Side-chain replacements in a minibinder against a bacterial DUF4280 domain-containing protein

The target is a bacterial DUF4280 domain-containing protein: MIPILTTASTVMCPHGGQALLITSNTDAVIAGAPALLQTDVHPIVGCPFTPVAYSPCLTIQWVTGATQTSVRGVPMLLQNSVGLCLNAAQAPQGTAIVVQVQQQAKGI

The starting minibinder: NEENQKLMKEMKELKAKIRGAPLSDETARKLTAEFNAAVAENAGDDTKVLKVMKEFFEAILKAIEEES

Predicted starting complex, target first:
Amino acid sequence: MIPILTTASTVMCPHGGQALLITSNTDAVIAGAPALLQTDVHPIVGCPFTPVAYSPCLTIQWVTGATQTSVRGVPMLLQNSVGLCLNAAQAPQGTAIVVQVQQQAKGI
Amino acid sequence: NEENQKLMKEMKELKAKIRGAPLSDETARKLTAEFNAAVAENAGDDTKVLKVMKEFFEAILKAIEEES
Repeated sequence: MIPILTTASTVMCPHGGQALLITSNTDAVIAGAPALLQTDVHPIVGCPFTPVAYSPCLTIQWVTGATQTSVRGVPMLLQNSVGLCLNAAQAPQGTAIVVQVQQQAKGI
Repeated sequence: NEENQKLMKEMKELKAKIRGAPLSDETARKLTAEFNAAVAENAGDDTKVLKVMKEFFEAILKAIEEES
């Protein structure tokens, strides 16, 4: 059982950018906040990553989600879900880091 | 560039197959660690990291099929 990600969670890219956790989910509220869905795309702000040239992480694309916890057939996101932090070319620069998540409600 | 666009199209198809499929936490963590290492080695080369991403999706799918 893994904690469910909500709009109240804190998620960052590996370089210190912070995700804006907006969701299309209007149905499921977990621990007082809307749950996040695997189909959500989360913008990242404030990433300073400069490998060769300035190439900030701009979005998170979620690859995995819950297998038994969903909203209208769309998997919810869990603390262990894999999110790819993508630059402007849609190229990955690492995976999302869940910094804080509620510990009351958990799923698979 | 055409190579990058082809990779993104292929990955969109792979991602659709991964959605909602069970994969053990141990296997997911191992594949993700290998992915992060490969991305770090190729940082700044978008085409190479897109190839790494495609390989990551393929590895996830293979593991899903083996565990199902």

All structures and binding effects described here are predicted rather than measured.

The first mutant carries N36D, and computed binding goes down relative to its parent, the starting design. In binder helix 2, N36 rests against target T95 and hydrogen-bonds to its backbone and side chain. Aspartate keeps these interactions, although elsewhere binder D46 loses touch with target A89. The local contacts do not explain the drop, but a negative charge may be costly beside this uncharged target loop.

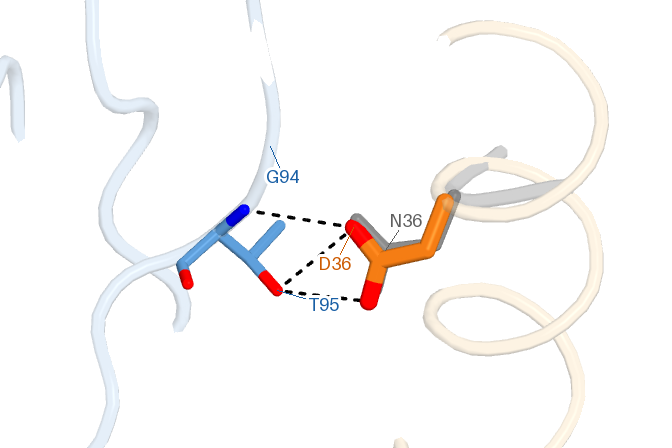
N36D beside target G94 and T95, with the old side chain in gray, the new one in orange and the target residues in blue. In every panel, a dashed line is a polar contact in that particular model; the description keeps to bonds found in a majority of the models.

With P22Q, computed binding also goes down. P22, in the loop between binder helices 1 and 2, only grazes target T67, whereas glutamine lies against it and forms a hydrogen bond. The added contact may be worth less than the rigidity that proline gives the loop.

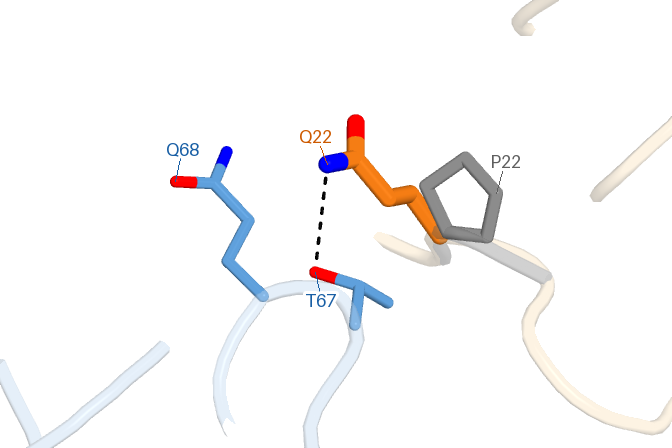
P22Q with target T67 and Q68.

Combining D25L, A28K and F57L sends computed binding far down. In the parent, D25 in helix 2 hydrogen-bonds to target N80, A28 has no consistent contact, and F57 in helix 3 covers target V63 and L84. The mutant cannot be placed reliably, so its contacts are unknown. Losing a polar bond or shrinking a hydrophobic side chain could each contribute.

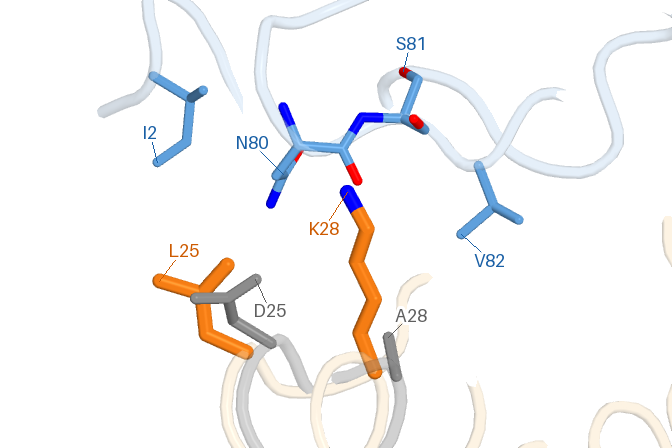
A28K and D25L overlaid on the parent's pose, with target I2, N80, S81 and V82.

The mutant with A21S, P22Q and D25L takes computed binding sharply down. Binder A21 and P22 originally brush target T67, and leucine cannot make the hydrogen bond from binder D25 to target N80. No dependable model of the complex emerges. P22Q is unfavorable alone, and the larger loss here suggests that at least one of its companions adds to the cost.

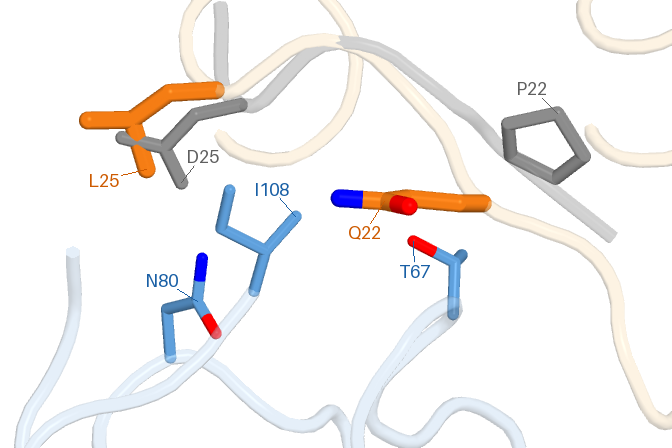
P22Q and D25L superimposed on the parent's pose, near target T67, N80 and I108.

When R19S, D25L and T32Q are made together, computed binding goes down steeply. Binder position 19, in the loop after helix 1, exchanges contact with target P75 for a hydrogen bond to target Q38. Binder L25 leans on target Q79 and N80 without the former hydrogen bond, while binder Q32 keeps threonine's contact with target T95 and adds a hydrogen bond.

The binder also shifts. Its L23 backbone and A28 reach target N80, its K15 leaves target Q61 and W62 for V63, and its I18 comes off target V63. The new contacts apparently fail to make up for disturbing helix 1, though no single replacement can be blamed.

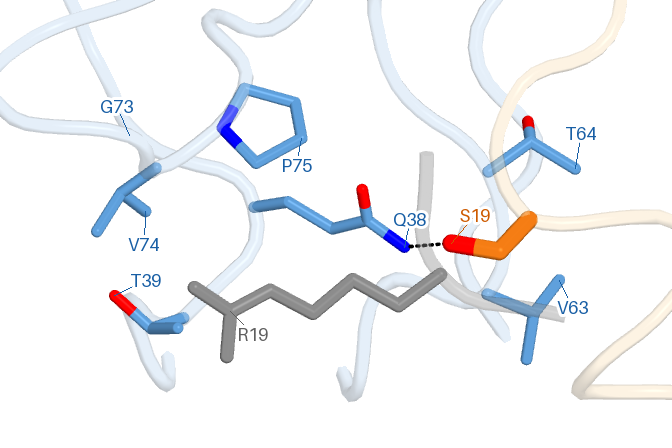
R19S among target Q38, V63, G73, P75 and their neighbors.

D46A alone brings computed binding far down. In binder helix 3, D46 hydrogen-bonds to target N87 and sits against target A89 and A91. Alanine has no side-chain acceptor for that bond, and the mutant's position on the target becomes uncertain. The aspartate probably helps fasten this end of the helix to the target loop.

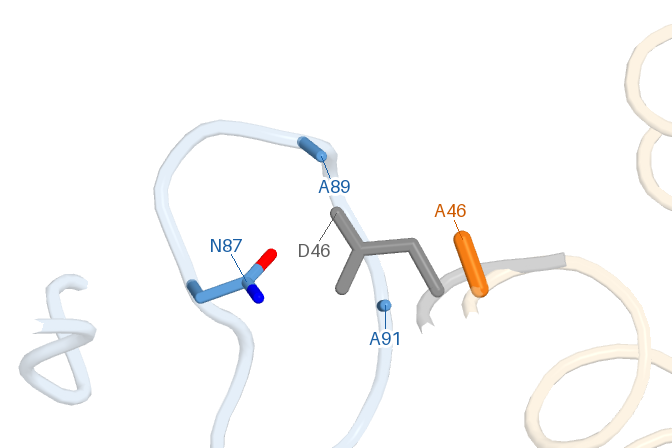
D46A with target N87, A89 and A91.

For P22Q, T32S and F57L together, computed binding is again down by a wide margin. The parent's P22 skims target T67, its T32 meets target T95, and its F57 lies over target V63 and L84. The mutant's modelled placement is too uncertain to read contacts from. Both mutants containing F57L so far fare badly, which hints that these hydrophobic strand residues prefer the larger ring, but neither isolates it.

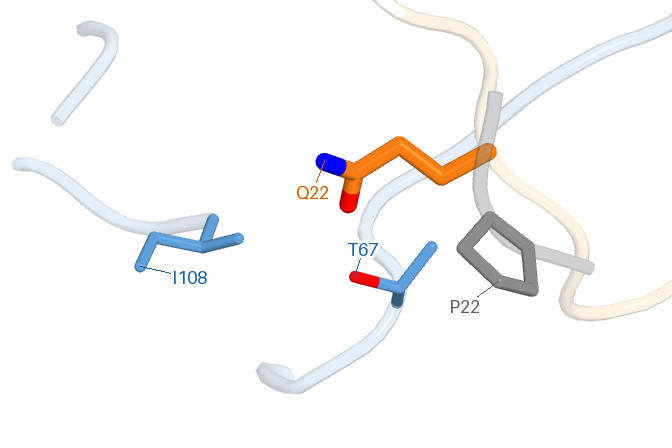
P22Q mapped onto the parent's pose, with target T67 and I108.

The replacement L50F moves computed binding down. L50 in binder helix 3 contacts target A91, and phenylalanine spreads over target Q90, A91 and P92. Meanwhile binder D46 loses its hydrogen bond to target N87 and its contact with A89, and binder V39 separates from target P92. The ring seems to gain its wider footprint at the expense of its neighbors' fit.

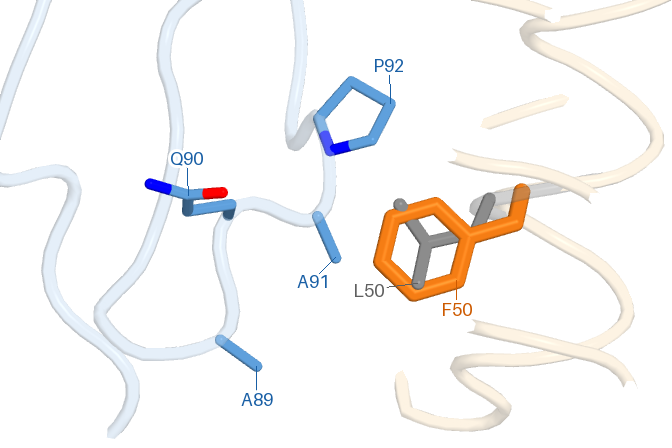
L50F beside target A89, Q90, A91 and P92.

R19M, L50F and F56D in combination drive computed binding far down. In the parent, these positions touch target P75, target A91, and target V82 and L84, respectively, but the mutant yields no trustworthy arrangement. Beyond the cost of L50F seen alone, F56D would put a charge against a hydrophobic strand surface, a plausible further penalty.

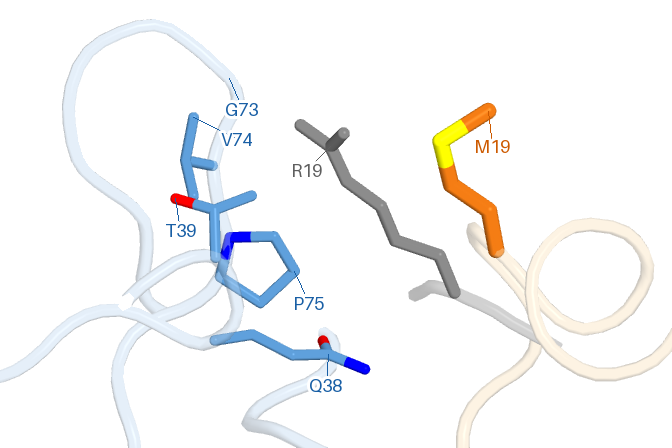
R19M overlaid on the parent's pose, with target Q38, T39, G73, V74 and P75.

With A28K on its own, computed binding goes up. Alanine at this helix 2 position makes no lasting contact, whereas lysine reaches target V82. Its long hydrocarbon stem can plausibly cover the valine while the charged tip stays in water. The gain comes despite lost packing between binder R19 and target P75, binder N36 and target T95, and binder D46 and target A89. It also suggests that the earlier combination containing A28K suffers from D25L, F57L or both. This mutant becomes the parent.

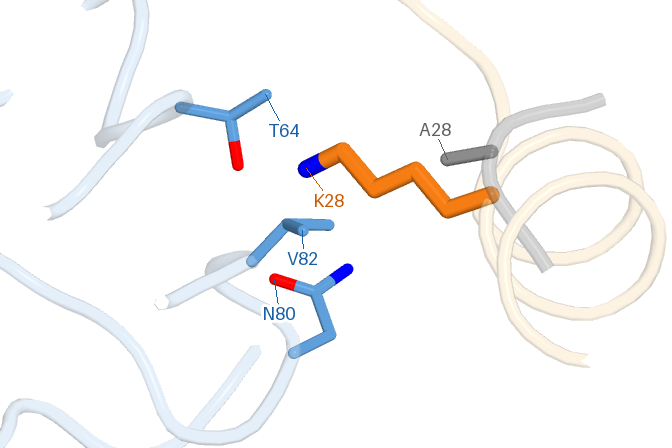
A28K with target T64, N80 and V82.

Adding D25L, A37K and L50Y to the new parent takes computed binding down sharply. Binder position 25 trades its hydrogen bond to target N80 for packing against target I2, Q79 and N80. Binder position 37 has no stable contact before or after, and Y50 fails to keep leucine's contact with target A91.

Binder K28 moves from target V82 to Q79 and N80, the binder's L23 backbone bonds to target N80, and binder M8 and K15 lose their packing against target Q90 and Q61. As in the earlier mutant combining R19S, D25L and T32Q, contacts gather around target N80 while helix 1 gives some up, which appears to be a poor exchange.

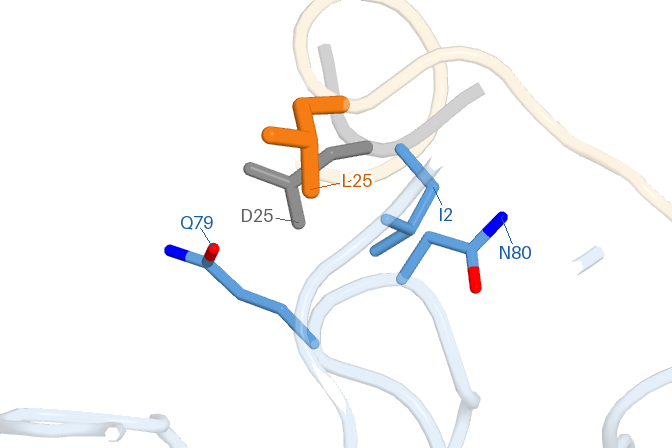
D25L near target I2, Q79 and N80, with the parent superimposed on the mutant's pose.

Made singly, L50Y brings computed binding down. Tyrosine keeps the contact with target A91, adds target Q90 and hydrogen-bonds to the backbone of target A89. However, binder D46 no longer bonds to target N87, and binder K15 and K28 stop resting against target Q61 and V82. Phenylalanine and tyrosine at binder position 50 each cost the D46 hydrogen bond, so an aromatic ring is probably too bulky here.

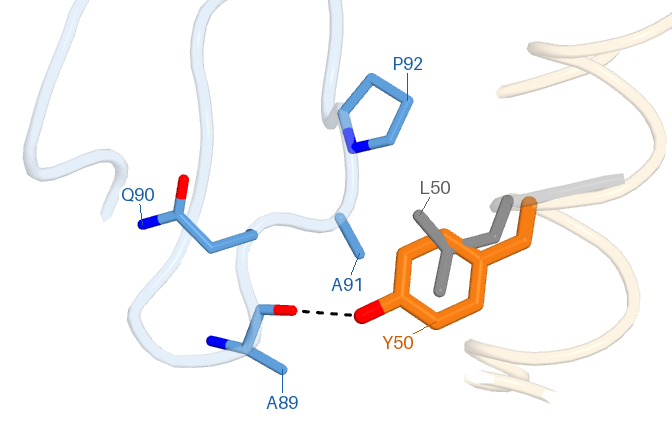
L50Y beside target A89, Q90, A91 and P92.

A mutant bearing F35I, V39A and L50F sees computed binding go far down. In the parent's helix 2, F35 spans target L84, P92 and T95, and V39 meets target P92 and Q93, while L50 in helix 3 touches target A91. The prediction does not settle on a reliable complex. Smaller side chains at binder positions 35 and 39 may leave target P92 poorly covered, compounding the effect of L50F.

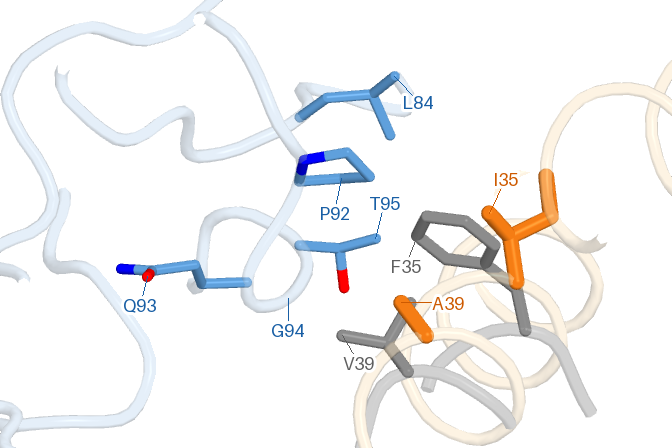
F35I and V39A mapped onto the parent's pose, with target L84, P92, Q93, G94 and T95.

The charge reversal R19E pushes computed binding steeply down. In this parent, R19 hydrogen-bonds to the backbone of target G73. Glutamate loses that bond and makes only glancing contact with target Q38 and V63. Binder K15 also loses a hydrogen bond to target Q61, and binder I18 parts from target V63. An acidic side chain here may unsettle the adjoining end of helix 1.

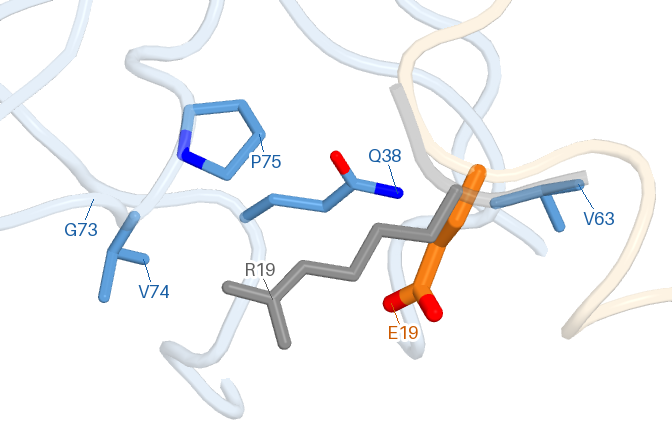
R19E with target Q38, V63, G73, V74 and P75.

With R19S, A21S and V49S together, computed binding goes up. Binder S19 gives up the bond to target G73 and just brushes target Q38, while binder S21 touches target T67 as lightly as alanine does. In helix 3, S49 keeps valine's contact with target P92 but releases A91. Nearby, binder D46 regains target A89 and binder M53 reaches target L86.

The smaller residue at position 49 may let helix 3 seat more closely, although the credit cannot be divided among the replacements. The result also shows that arginine's backbone bond is dispensable in this setting, so its loss is unlikely to be the whole explanation for R19E. This mutant, still carrying A28K, becomes the parent.

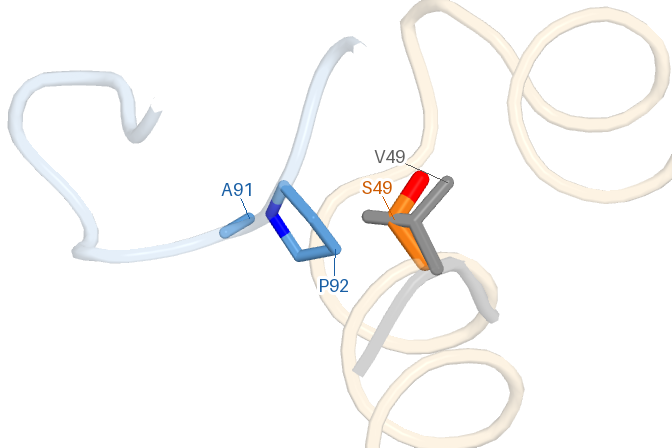
V49S beside target A91 and P92.

M8Q sends computed binding far down. M8 in binder helix 1 lies against target Q90, and glutamine exchanges this contact for a hydrogen bond to the backbone of target A89. So modest a change in contacts does not account for the size of the loss.

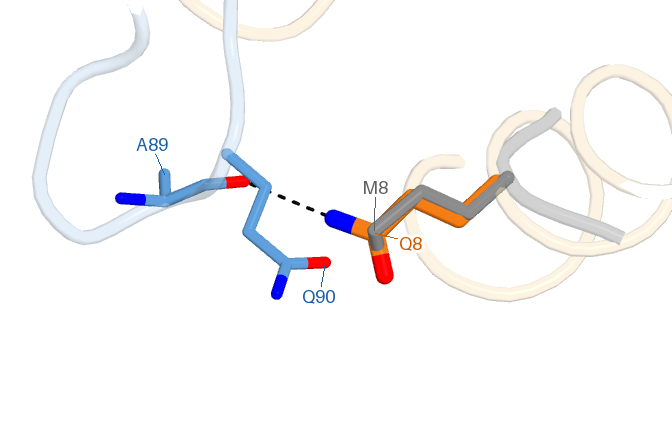
M8Q with target A89 and Q90.

M8K leaves computed binding about level, and the parent keeps its methionine. Like glutamine, lysine gives up target Q90 and bonds to the backbone of target A89, so that exchange cannot by itself explain the M8Q result. Lysine's longer hydrocarbon segment or its positive charge may compensate in a way that glutamine cannot.

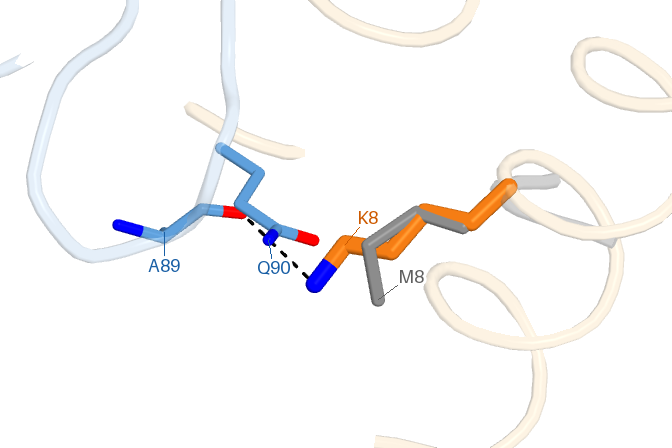
M8K with target A89 and Q90.

Making N1S and I18L along with the reversion S49V takes computed binding down a long way. Binder position 1 makes no persistent contact in either form. Binder I18 sits against target V63, which leucine hardly reaches, and the restored V49 touches target A91 as well as P92. Binder K28 loses target V82, binder D46 loses target A89, and binder M53 loses target L86. Those D46 and M53 contacts arrive with S49 and leave with it, supporting the idea that serine helps seat helix 3, but I18L could also account for much of the drop.

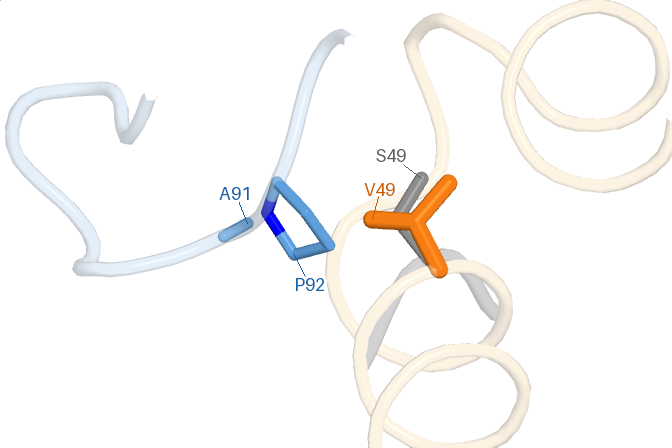
S49V beside target A91 and P92.

The best design overall carries R19S, A21S, A28K and V49S. Its computed binding is far above that of the starting design, and its interface is predicted with confidence.

Its sequence is: NEENQKLMKEMKELKAKISGSPLSDETKRKLTAEFNAAVAENAGDDTKSLKVMKEFFEAILKAIEEES

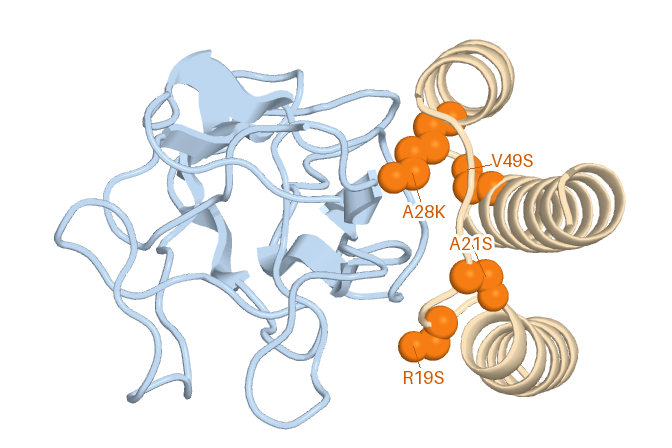
The whole final complex, with the target in pale blue, the binder in pale orange and the side chains from R19S, A21S, A28K and V49S as orange spheres.

The predictions favor a binder that covers the target's hydrophobic strand residues V63, V82, L84 and L86, together with loop residue P92. Binder F35, M53, F56 and F57 supply large nonpolar side chains for this surface, flanked by the branched I18 and V39. Support for these residues comes from their contacts and, except for the unvaried M53, from combined replacements. The benefit of a lysine at binder position 28, long enough to reach target V82, is seen in isolation.

Around that surface, the models favor keeping the hydrogen bonds from binder D46 to target N87, from a neutral N36 to target T95, from D25 to target N80, and from K15 to the backbone of target W62. Of these, D46 has the strongest direct support. Facing the target loop from A89 to P92, the preferred binder residues are leucine at 50, methionine or lysine at 8, and probably a small serine at 49. The loop after helix 1 does better with proline than glutamine at 22 and accommodates serines at 19 and 21.

The predictions disfavor alanine at binder position 46, glutamine at 8, acidic residues at 19 and 36, and aromatic rings at 50. D25L and F57L are suspect as well, though they appear only in combinations. An extra hydrogen bond or a broader contact is often not enough to raise computed binding on this target, especially when it comes with a loss of the D46 bond or of helix 1's contacts with target Q61 to V63.